The target is a SnoaL-like domain-containing protein.

Target sequence: MTSSASIPSLDGRRFTMVSSTTSVVDADAPSEFVYREKDGAIWGDYSGDTVTFGRFVGTRTGDTIWVSFVHVLAADGTVVTGNGESELELTDDGRIRLVEHYEMHDLPQLSVCEEPAAA

Starting nanobody sequence: EVQLVESGGGLVQPGRSLTLSCAASGFTVSRSAMGWYRQAPGKQRELVALIDVGGTQYADSVKGRFTISRDNAKNSIYLQMNSLRPEDTALYYCAKPMPTMWRYDDDSLAYWGQGTQVTVSS

Folding the sequences together gives this model.
């Protein structure tokens, strides 16, 4: 089945990280991301796990988003920066999923965020 | 708390082998990317090998000679180093990358062990 319908706006949606290449998530304080979207712009904030507080800004083209981020590390208060390019997907039950393939030291990595499952 | 404890370093002759071990606590090795890094005196720390859920990856300088592996029952990773050369002399660190959705500009961000010295004398 081929669909031309784009994945819905991310505006006001929340995501948690469920990455297959990242580490232990504190079940009581997982990283949570709040996305805003307007006119192709993407921005928001996040906290939890190793992050005291973070912000990101970027753009969306179709089902691809690019962001630049900055956050404070909980362990020592260091401010760190970076960037990412994620593909949007839908899960079988209609939740939005963000998938990023990236390289670290020329080695491929994978990170995934999803909207929480409805209780 | 995340803790990483390396062992198995030592002094060896060129052409010999060593196995490094890293015991992890505070997280489950099977669900995390883990790596071995090394730092020779006066040089920057470099990635040697990485293992994650998708497989293993190696620096070009060690391909075919080094093997990273994982023992989930012992919550540990290993580095088998064969055909050792003098240029492999370094302090070897076990590392767990700092979790994030995106790529850090500073790719040295990780939880680090104390390191174990490998010296290959010619």
């Amino acid at each position: 089945m081929t669909s031309s319908a784009s994945i819905p706006s991310l505006d006001g949606r929340r995501f948690t990280m469920v990455s297959s290449t990242t580490s232990v998530v504190d079940a009581d304080a997982p990283s949570e991301f709040v996305y805003r979207e307007k006119d192709g712009a993407i921005w928001g904030d996040y906290s939890g796990d190793t992050v005291t507080f973070g912000r990101f800004v970027g753009t969306r083209t179709g089902d691809t988003i690019w962001v630049s981020f900055v956050h404070v590390l909980a362990a020592d208060g260091t401010v760190v920066t970076g960037n990412g390019e994620s593909e949007l997907e839908l899960t079988d039950d209609g939740r939005i999923r963000l998938v990023e393939h990236y390289e670290m030291h020329d080695l491929p990595q994978l990170s995934v965020c999803e909207e929480p499952a409805a209780a | 708390e995340v803790q990483l404890v390396e062992s198995g370093g030592g002094l060896v002759q060129p052409g010999r082998s060593l196995t490094l071990s890293c015991a992890a606590s505070g997280f489950t090795v099977s669900r995390s990317a883990m790596g071995w890094y090394r730092q020779a005196p006066g040089k920057q720390r470099e990635l040697v090998a990485l293992i994650d859920v998708g497989g293993t990856q190696y620096a070009d300088s060690v391909k075919g000679r080094f093997t990273i592996s994982r023992d989930n029952a012992k919550n540990s990773i290993y580095l088998q180093m064969n055909s050792l050369r003098p240029e492999d002399t370094a302090l070897y660190y076990c590392a767990k990358p700092m979790p994030t959705m995106w790529r850090y500009d500073d790719d040295s961000l990780a939880y680090w062990g104390q390191g174990t010295q490998v010296t290959v004398s010619s």

All structures and binding outcomes here are predictions, with no experiments behind them.

## Design 1: R103Y

Problem: What does R103Y, in the binder's CDR3 loop, do to the starting design?

Solution: Predicted binding is weaker. Neither version has a reliable placement on the target, so contacts cannot explain why. The starting sequence remains the baseline.

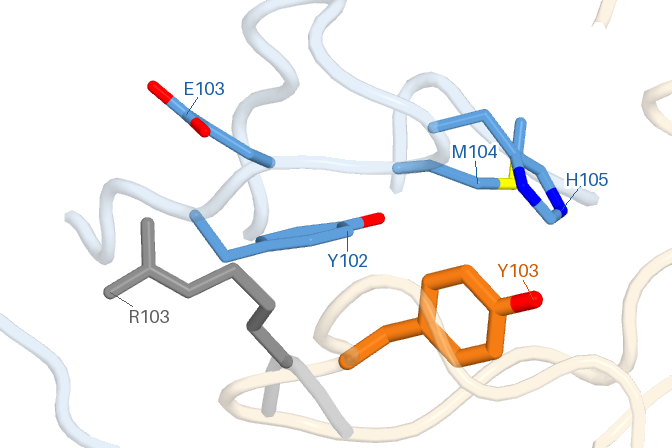
R103Y near target Tyr102 and Met104, with the old binder overlaid on the new pose (old side chain gray, new orange, target blue). Each close-up shows one of several predicted models, with close polar atoms joined by dashes; the description keeps to bonds found in a majority of the models.

## Design 2: T100F

Problem: How does the CDR3 swap T100F fare?

Solution: Predicted binding is stronger, and this becomes the baseline. The previously unplaced binder now settles with Phe100 against target Phe33, Tyr46, Val51, Phe69 and His71. This largely aromatic pocket probably suits a phenyl ring better than small, polar threonine.

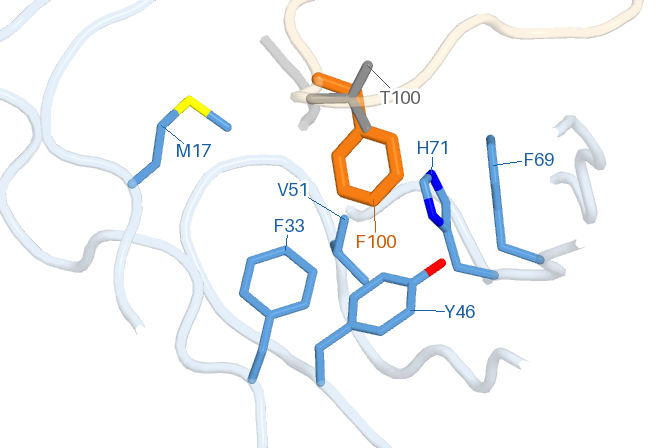
T100F among target Phe33, Tyr46, Val51, Phe69 and His71.

## Design 3: G54D

Problem: Does G54D in CDR2 make a difference?

Solution: Predicted binding is essentially unchanged. Neither glycine nor aspartate keeps a lasting contact with the target, so the swap is left out.

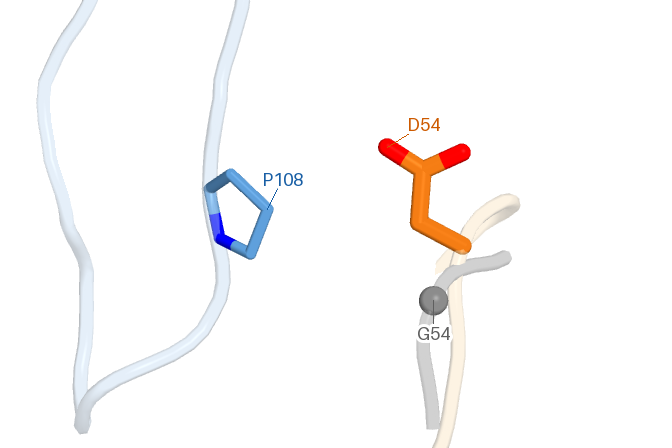
G54D shown with target Pro108.

## Design 4: D52N/G55S/F100S/L109A

Problem: What follows from D52N/G55S/F100S/L109A, spanning CDR2 and CDR3?

Solution: The design is far less likely to bind, by the model, and is dropped. It has no dependable pose. In the baseline, binder Asp52 hydrogen-bonds to target Gln109, Gly55 grazes target Leu107, and Leu109 meets target Val80. Removing the binder's Phe100 ring is a plausible cause, though not isolated here.

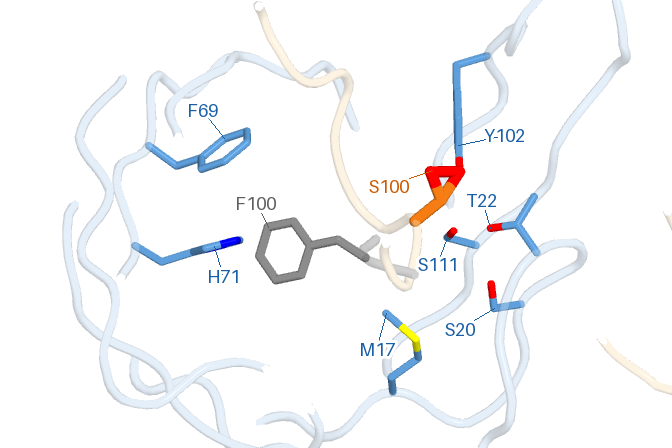
F100S with target Phe69, His71 and Tyr102.

## Design 5: R31L/G55Y/P99R/L109Y

Problem: How does R31L/G55Y/P99R/L109Y, touching every CDR, compare?

Solution: Predicted binding is much weaker, so the baseline stands. Binder Arg31 and Gly55 had only glancing contacts, but Pro99 lay against target Ser23 and Thr50, and Leu109 against target Val80. Larger side chains may not fit there, though the uncertain new pose cannot confirm it.

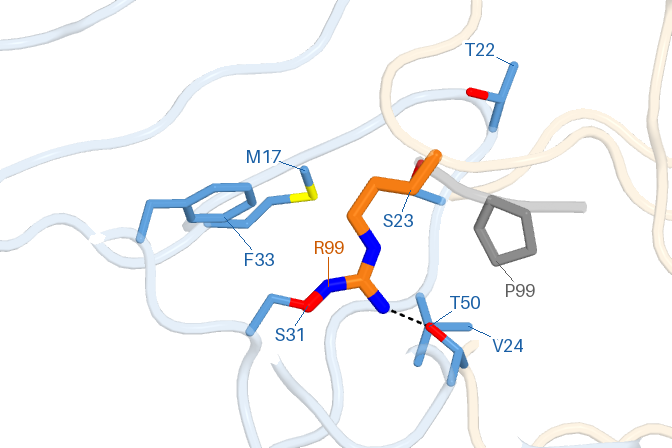
P99R with target Ser23, Val24 and Thr50.

## Design 6: P99Y/F100W/W102E/D105S

Problem: What happens when CDR3 takes P99Y/F100W/W102E/D105S?

Solution: The set is computed to be highly unfavorable and is discarded. No convincing pose remains. Besides altering binder Pro99 and Phe100, it removes Asp105, which hydrogen-bonds to target Thr81 and Asn83, and Trp102, which nestles among target Phe33, Phe56, Val67 and Phe69. Charged glutamate should suit that greasy site poorly, but any of the swaps could contribute.

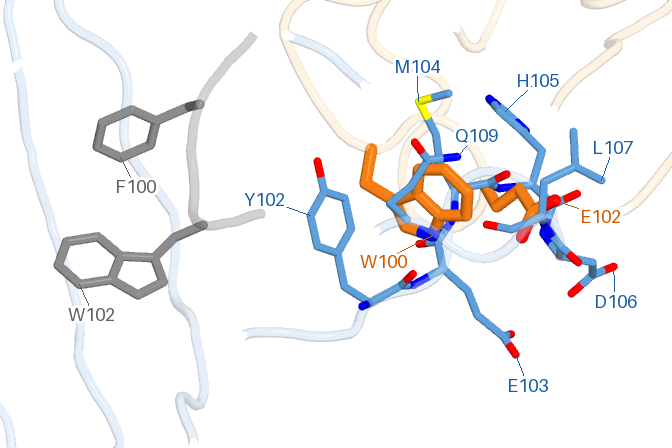
F100W/W102E overlaid on the earlier pose, with target Tyr102, Met104 and Leu107.

## Design 7: D52N/M98I/M101P/S108E

Problem: What is the effect of D52N/M98I/M101P/S108E, in CDR2 and CDR3?

Solution: The combination is computed to be favorable and becomes the baseline. Binder residue 52 leaves target Leu107 and Gln109 to hydrogen-bond with the backbone of target Thr21. Ile98 keeps methionine's contacts with target Thr50 and Leu73. Pro101 adds target Met17 to Phe33 and Cys113, and may stiffen the loop, while position 108 still makes no stable contact.

Elsewhere, binder Arg31 gains a backbone hydrogen bond with target Val24 and a salt bridge with target Asp26. No single swap can take the credit.

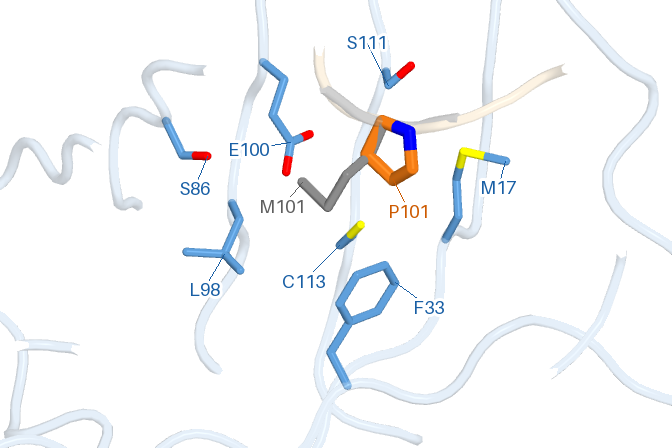
M101P beside target Met17, Phe33 and Cys113.

## Design 8: N52G/V53S/I98M/F100T

Problem: Where does N52G/V53S/I98M/F100T lead?

Solution: Predicted binding is far weaker, and the swaps are rejected. The binder loses its defined placement, including the contacts of Asn52 and Val53 with the target's Thr21–Val24 loop. Design 2 makes the return to threonine at binder position 100 the leading suspect.

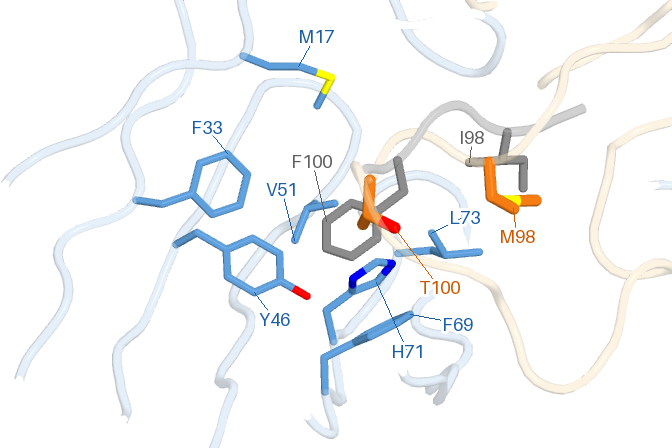
F100T/I98M with target Phe33, Tyr46, Phe69 and Leu73.

## Design 9: V53S

Problem: What does V53S do alone?

Solution: The design is about as likely to bind, by the model, and the baseline stays. Binder Val53 rests against target Ser23 and Val24, whereas serine only brushes Val24. That packing seems dispensable, so this swap alone is unlikely to explain Design 8.

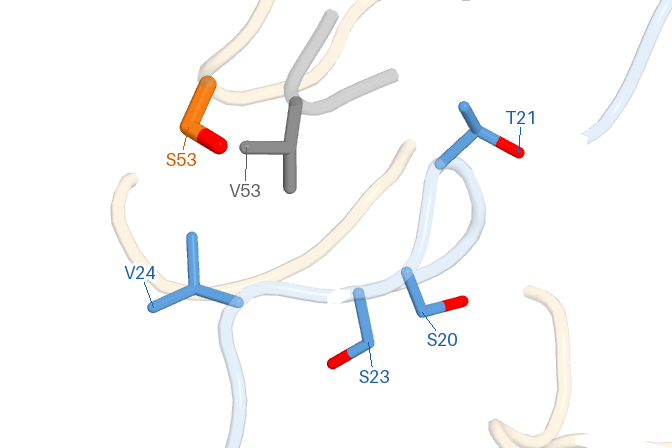
V53S beside target Ser23 and Val24.

## Design 10: W102Y

Problem: How does W102Y, exchanging one CDR3 aromatic for another, turn out?

Solution: It is computed to be strongly unfavorable, so tryptophan stays. Binder Trp102 combines broad nonpolar packing with a hydrogen bond to target Ser86, while the tyrosine version cannot be placed reliably. The smaller ring probably cannot reproduce the indole's fit.

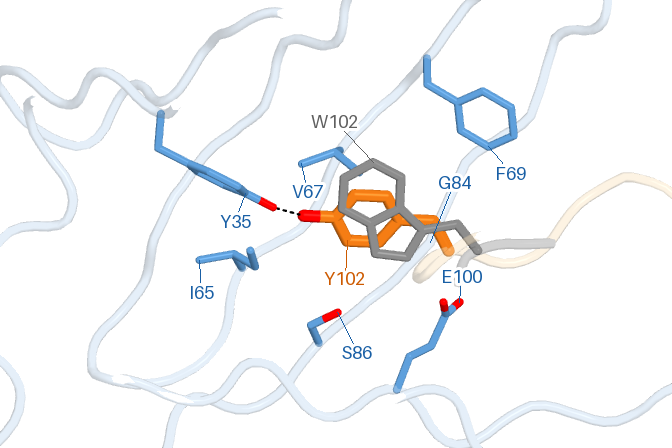
W102Y with target Val67, Phe69, Ser86 and Glu100.

## Design 11: L50F/N52D/Y58W/R103Y

Problem: What comes of L50F/N52D/Y58W/R103Y, in CDR2 and CDR3?

Solution: Predicted binding is weaker, and none is kept. Binder Phe50 still meets target Met104, and Tyr103 retains the backbone bond to target Asn83 while adding contact with target Tyr102. However, Asp52 loses the hydrogen bond to target Thr21, Trp58 lacks a stable partner, and the binder's Arg31 salt bridge disappears. The polar losses may matter, although new polar contacts form elsewhere.

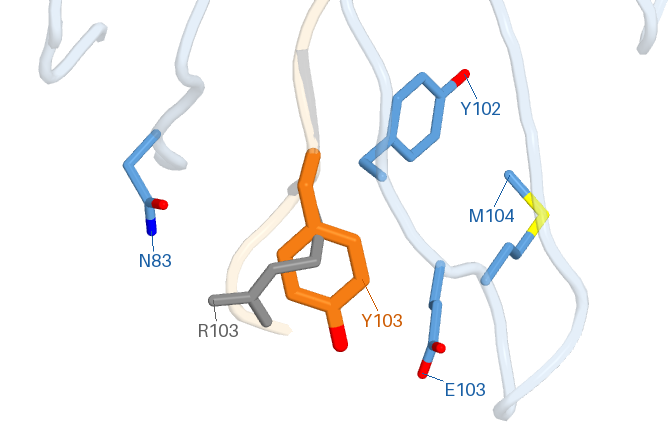
R103Y beside target Asn83 and Tyr102.

## Design 12: L50M/N52Y/V53Q/R103N

Problem: How do the same loops respond to L50M/N52Y/V53Q/R103N?

Solution: By the model, this design is less likely to bind, so it is set aside. Binder Met50 and Asn103 preserve the old contacts, but Gln53 only skims target Ser23 and Val24. Hydrogen bonds vanish between binder residue 52 and target Thr21, and between binder Asp105 and target Asn83, which may explain the decline.

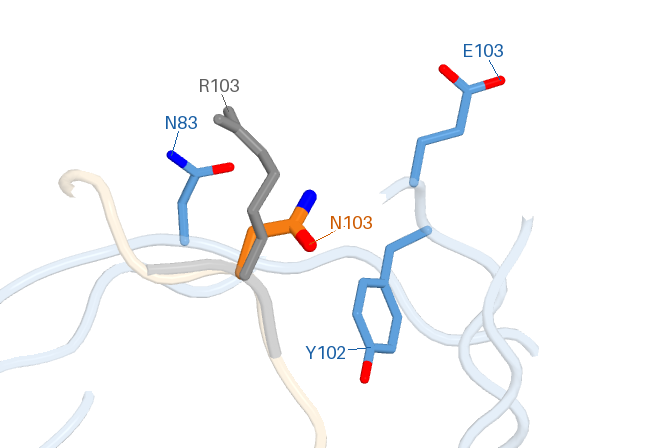
R103N beside target Asn83, Tyr102 and Glu103.

## Design 13: Q57V

Problem: Does Q57V in CDR2 shift the prediction?

Solution: Predicted binding holds about level, and glutamine is retained. Valine keeps the contact with target Leu107 but gives up hydrogen bonds to target Pro108 and Gln109, suggesting that these add little.

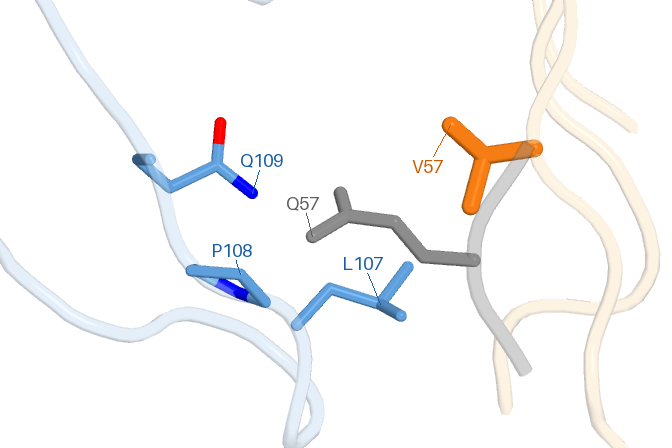
Q57V beside target Leu107, Pro108 and Gln109.

## Design 14: R31G

Problem: What results from R31G in CDR1?

Solution: The swap is computed to be unfavorable and is not adopted. Glycine loses arginine's packing and backbone bond with target Val24, along with the salt bridge to target Asp26. Its flexibility may loosen this edge of the interface.

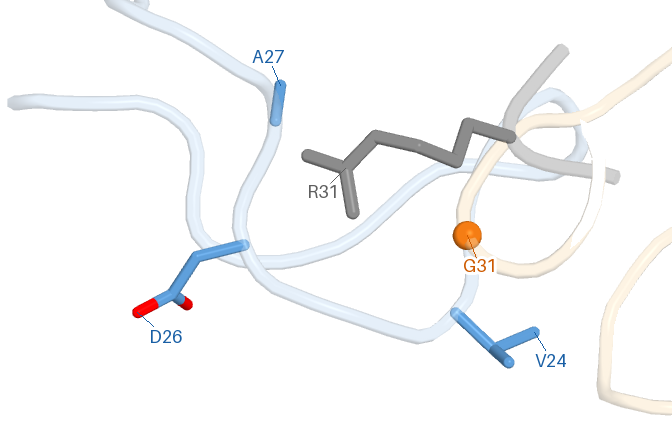
R31G beside target Val24 and Asp26.

## Design 15: I98Q

Problem: How does I98Q in CDR3 compare with the baseline?

Solution: Predicted binding is weaker, so isoleucine stays. Binder Ile98 sits against target Thr50 and Leu73, which glutamine hardly reaches. Methionine also made these contacts, suggesting that the patch prefers a nonpolar partner.

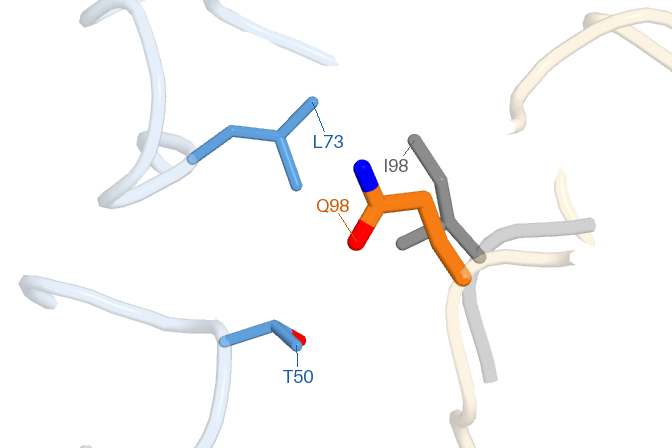
I98Q beside target Thr50 and Leu73.

## Design 16: L50Q

Problem: What does L50Q in CDR2 change?

Solution: The design is more likely to bind, by the model, and becomes the baseline. Binder residue 50 shifts from target Met104 to Leu107. Binder Pro97 gains contact with target Thr22, while binder Val53 and Pro99 lose some packing. These small rearrangements do not clearly explain the gain.

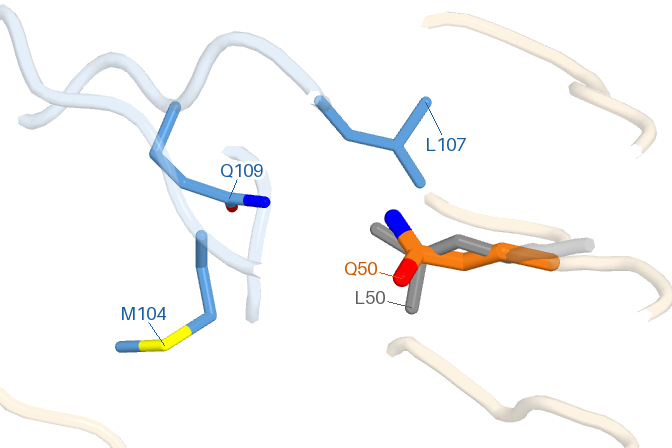
L50Q with target Met104, Leu107 and Gln109.

## Design 17: W102L

Problem: What happens with W102L in CDR3?

Solution: Predicted binding is much weaker, and the baseline holds. No trustworthy pose remains. Leucine is hydrophobic, but probably too small to span the site from target Phe33 to Glu100, and its side chain cannot hydrogen-bond to target Ser86.

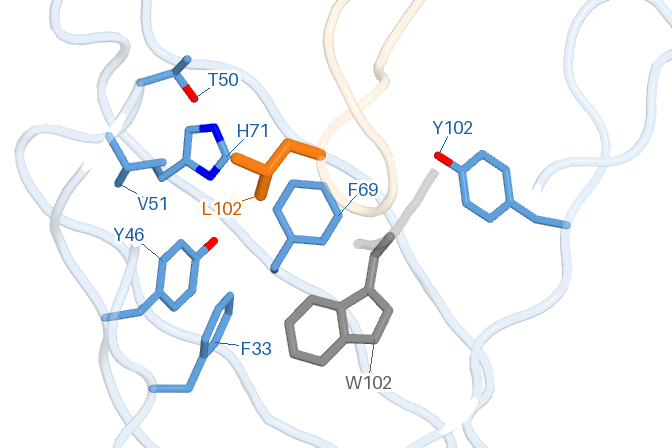
W102L overlaid on the earlier pose, with target Phe33, Tyr46 and Phe69.

## Design 18: F100M

Problem: How does F100M in CDR3 fare?

Solution: It is computed to be unfavorable, so phenylalanine is kept. Methionine reaches most of the same pocket and adds a backbone hydrogen bond to target Tyr102, but loses target Val51. A flexible chain probably fills this aromatic site less well than a flat ring.

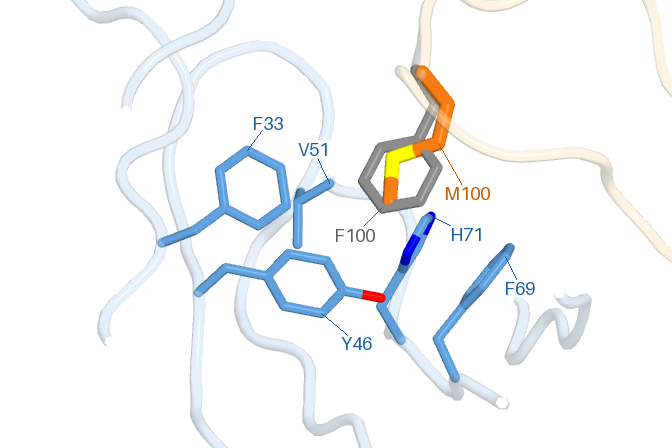
F100M among target Phe33, Tyr46, Val51, Phe69 and His71.

## What the predictions favor

The best overall is Design 16, carrying L50Q/D52N/M98I/T100F/M101P/S108E. Its predicted binding is far stronger than the starting design's, and its interface is modelled with moderate confidence.

Final sequence: EVQLVESGGGLVQPGRSLTLSCAASGFTVSRSAMGWYRQAPGKQRELVAQINVGGTQYADSVKGRFTISRDNAKNSIYLQMNSLRPEDTALYYCAKPIPFPWRYDDDELAYWGQGTQVTVSS

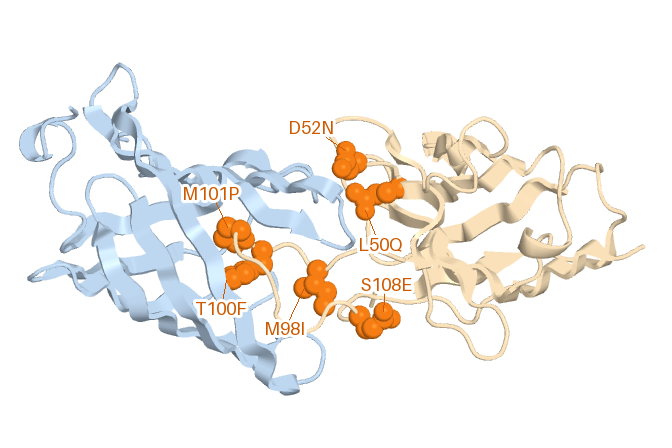
The final complex, with the target pale blue, the binder pale orange and side chains changed from the start as orange spheres.

Above all, the predictions favor a CDR3 that puts aromatic side chains against the target's nonpolar strands. Phenylalanine at binder position 100 outperforms methionine and threonine, and tryptophan at 102 far outperforms tyrosine and leucine. Nearby, nonpolar Ile98 suits target Thr50 and Leu73. Binder Tyr104 meets target Phe69, His71 and Val80, while binder Arg103 and Asp105 pair backbones with target Asn83 and Thr81, though these contributions are not isolated.

Around that core, the model prefers arginine over glycine at binder position 31 and glutamine over leucine at 50, and it tolerates the single swaps tried at 53, 54 and 57. It disfavors shrinking either aromatic anchor, making position 98 polar, or stripping away the CDR1 contact with the target's Val24 loop.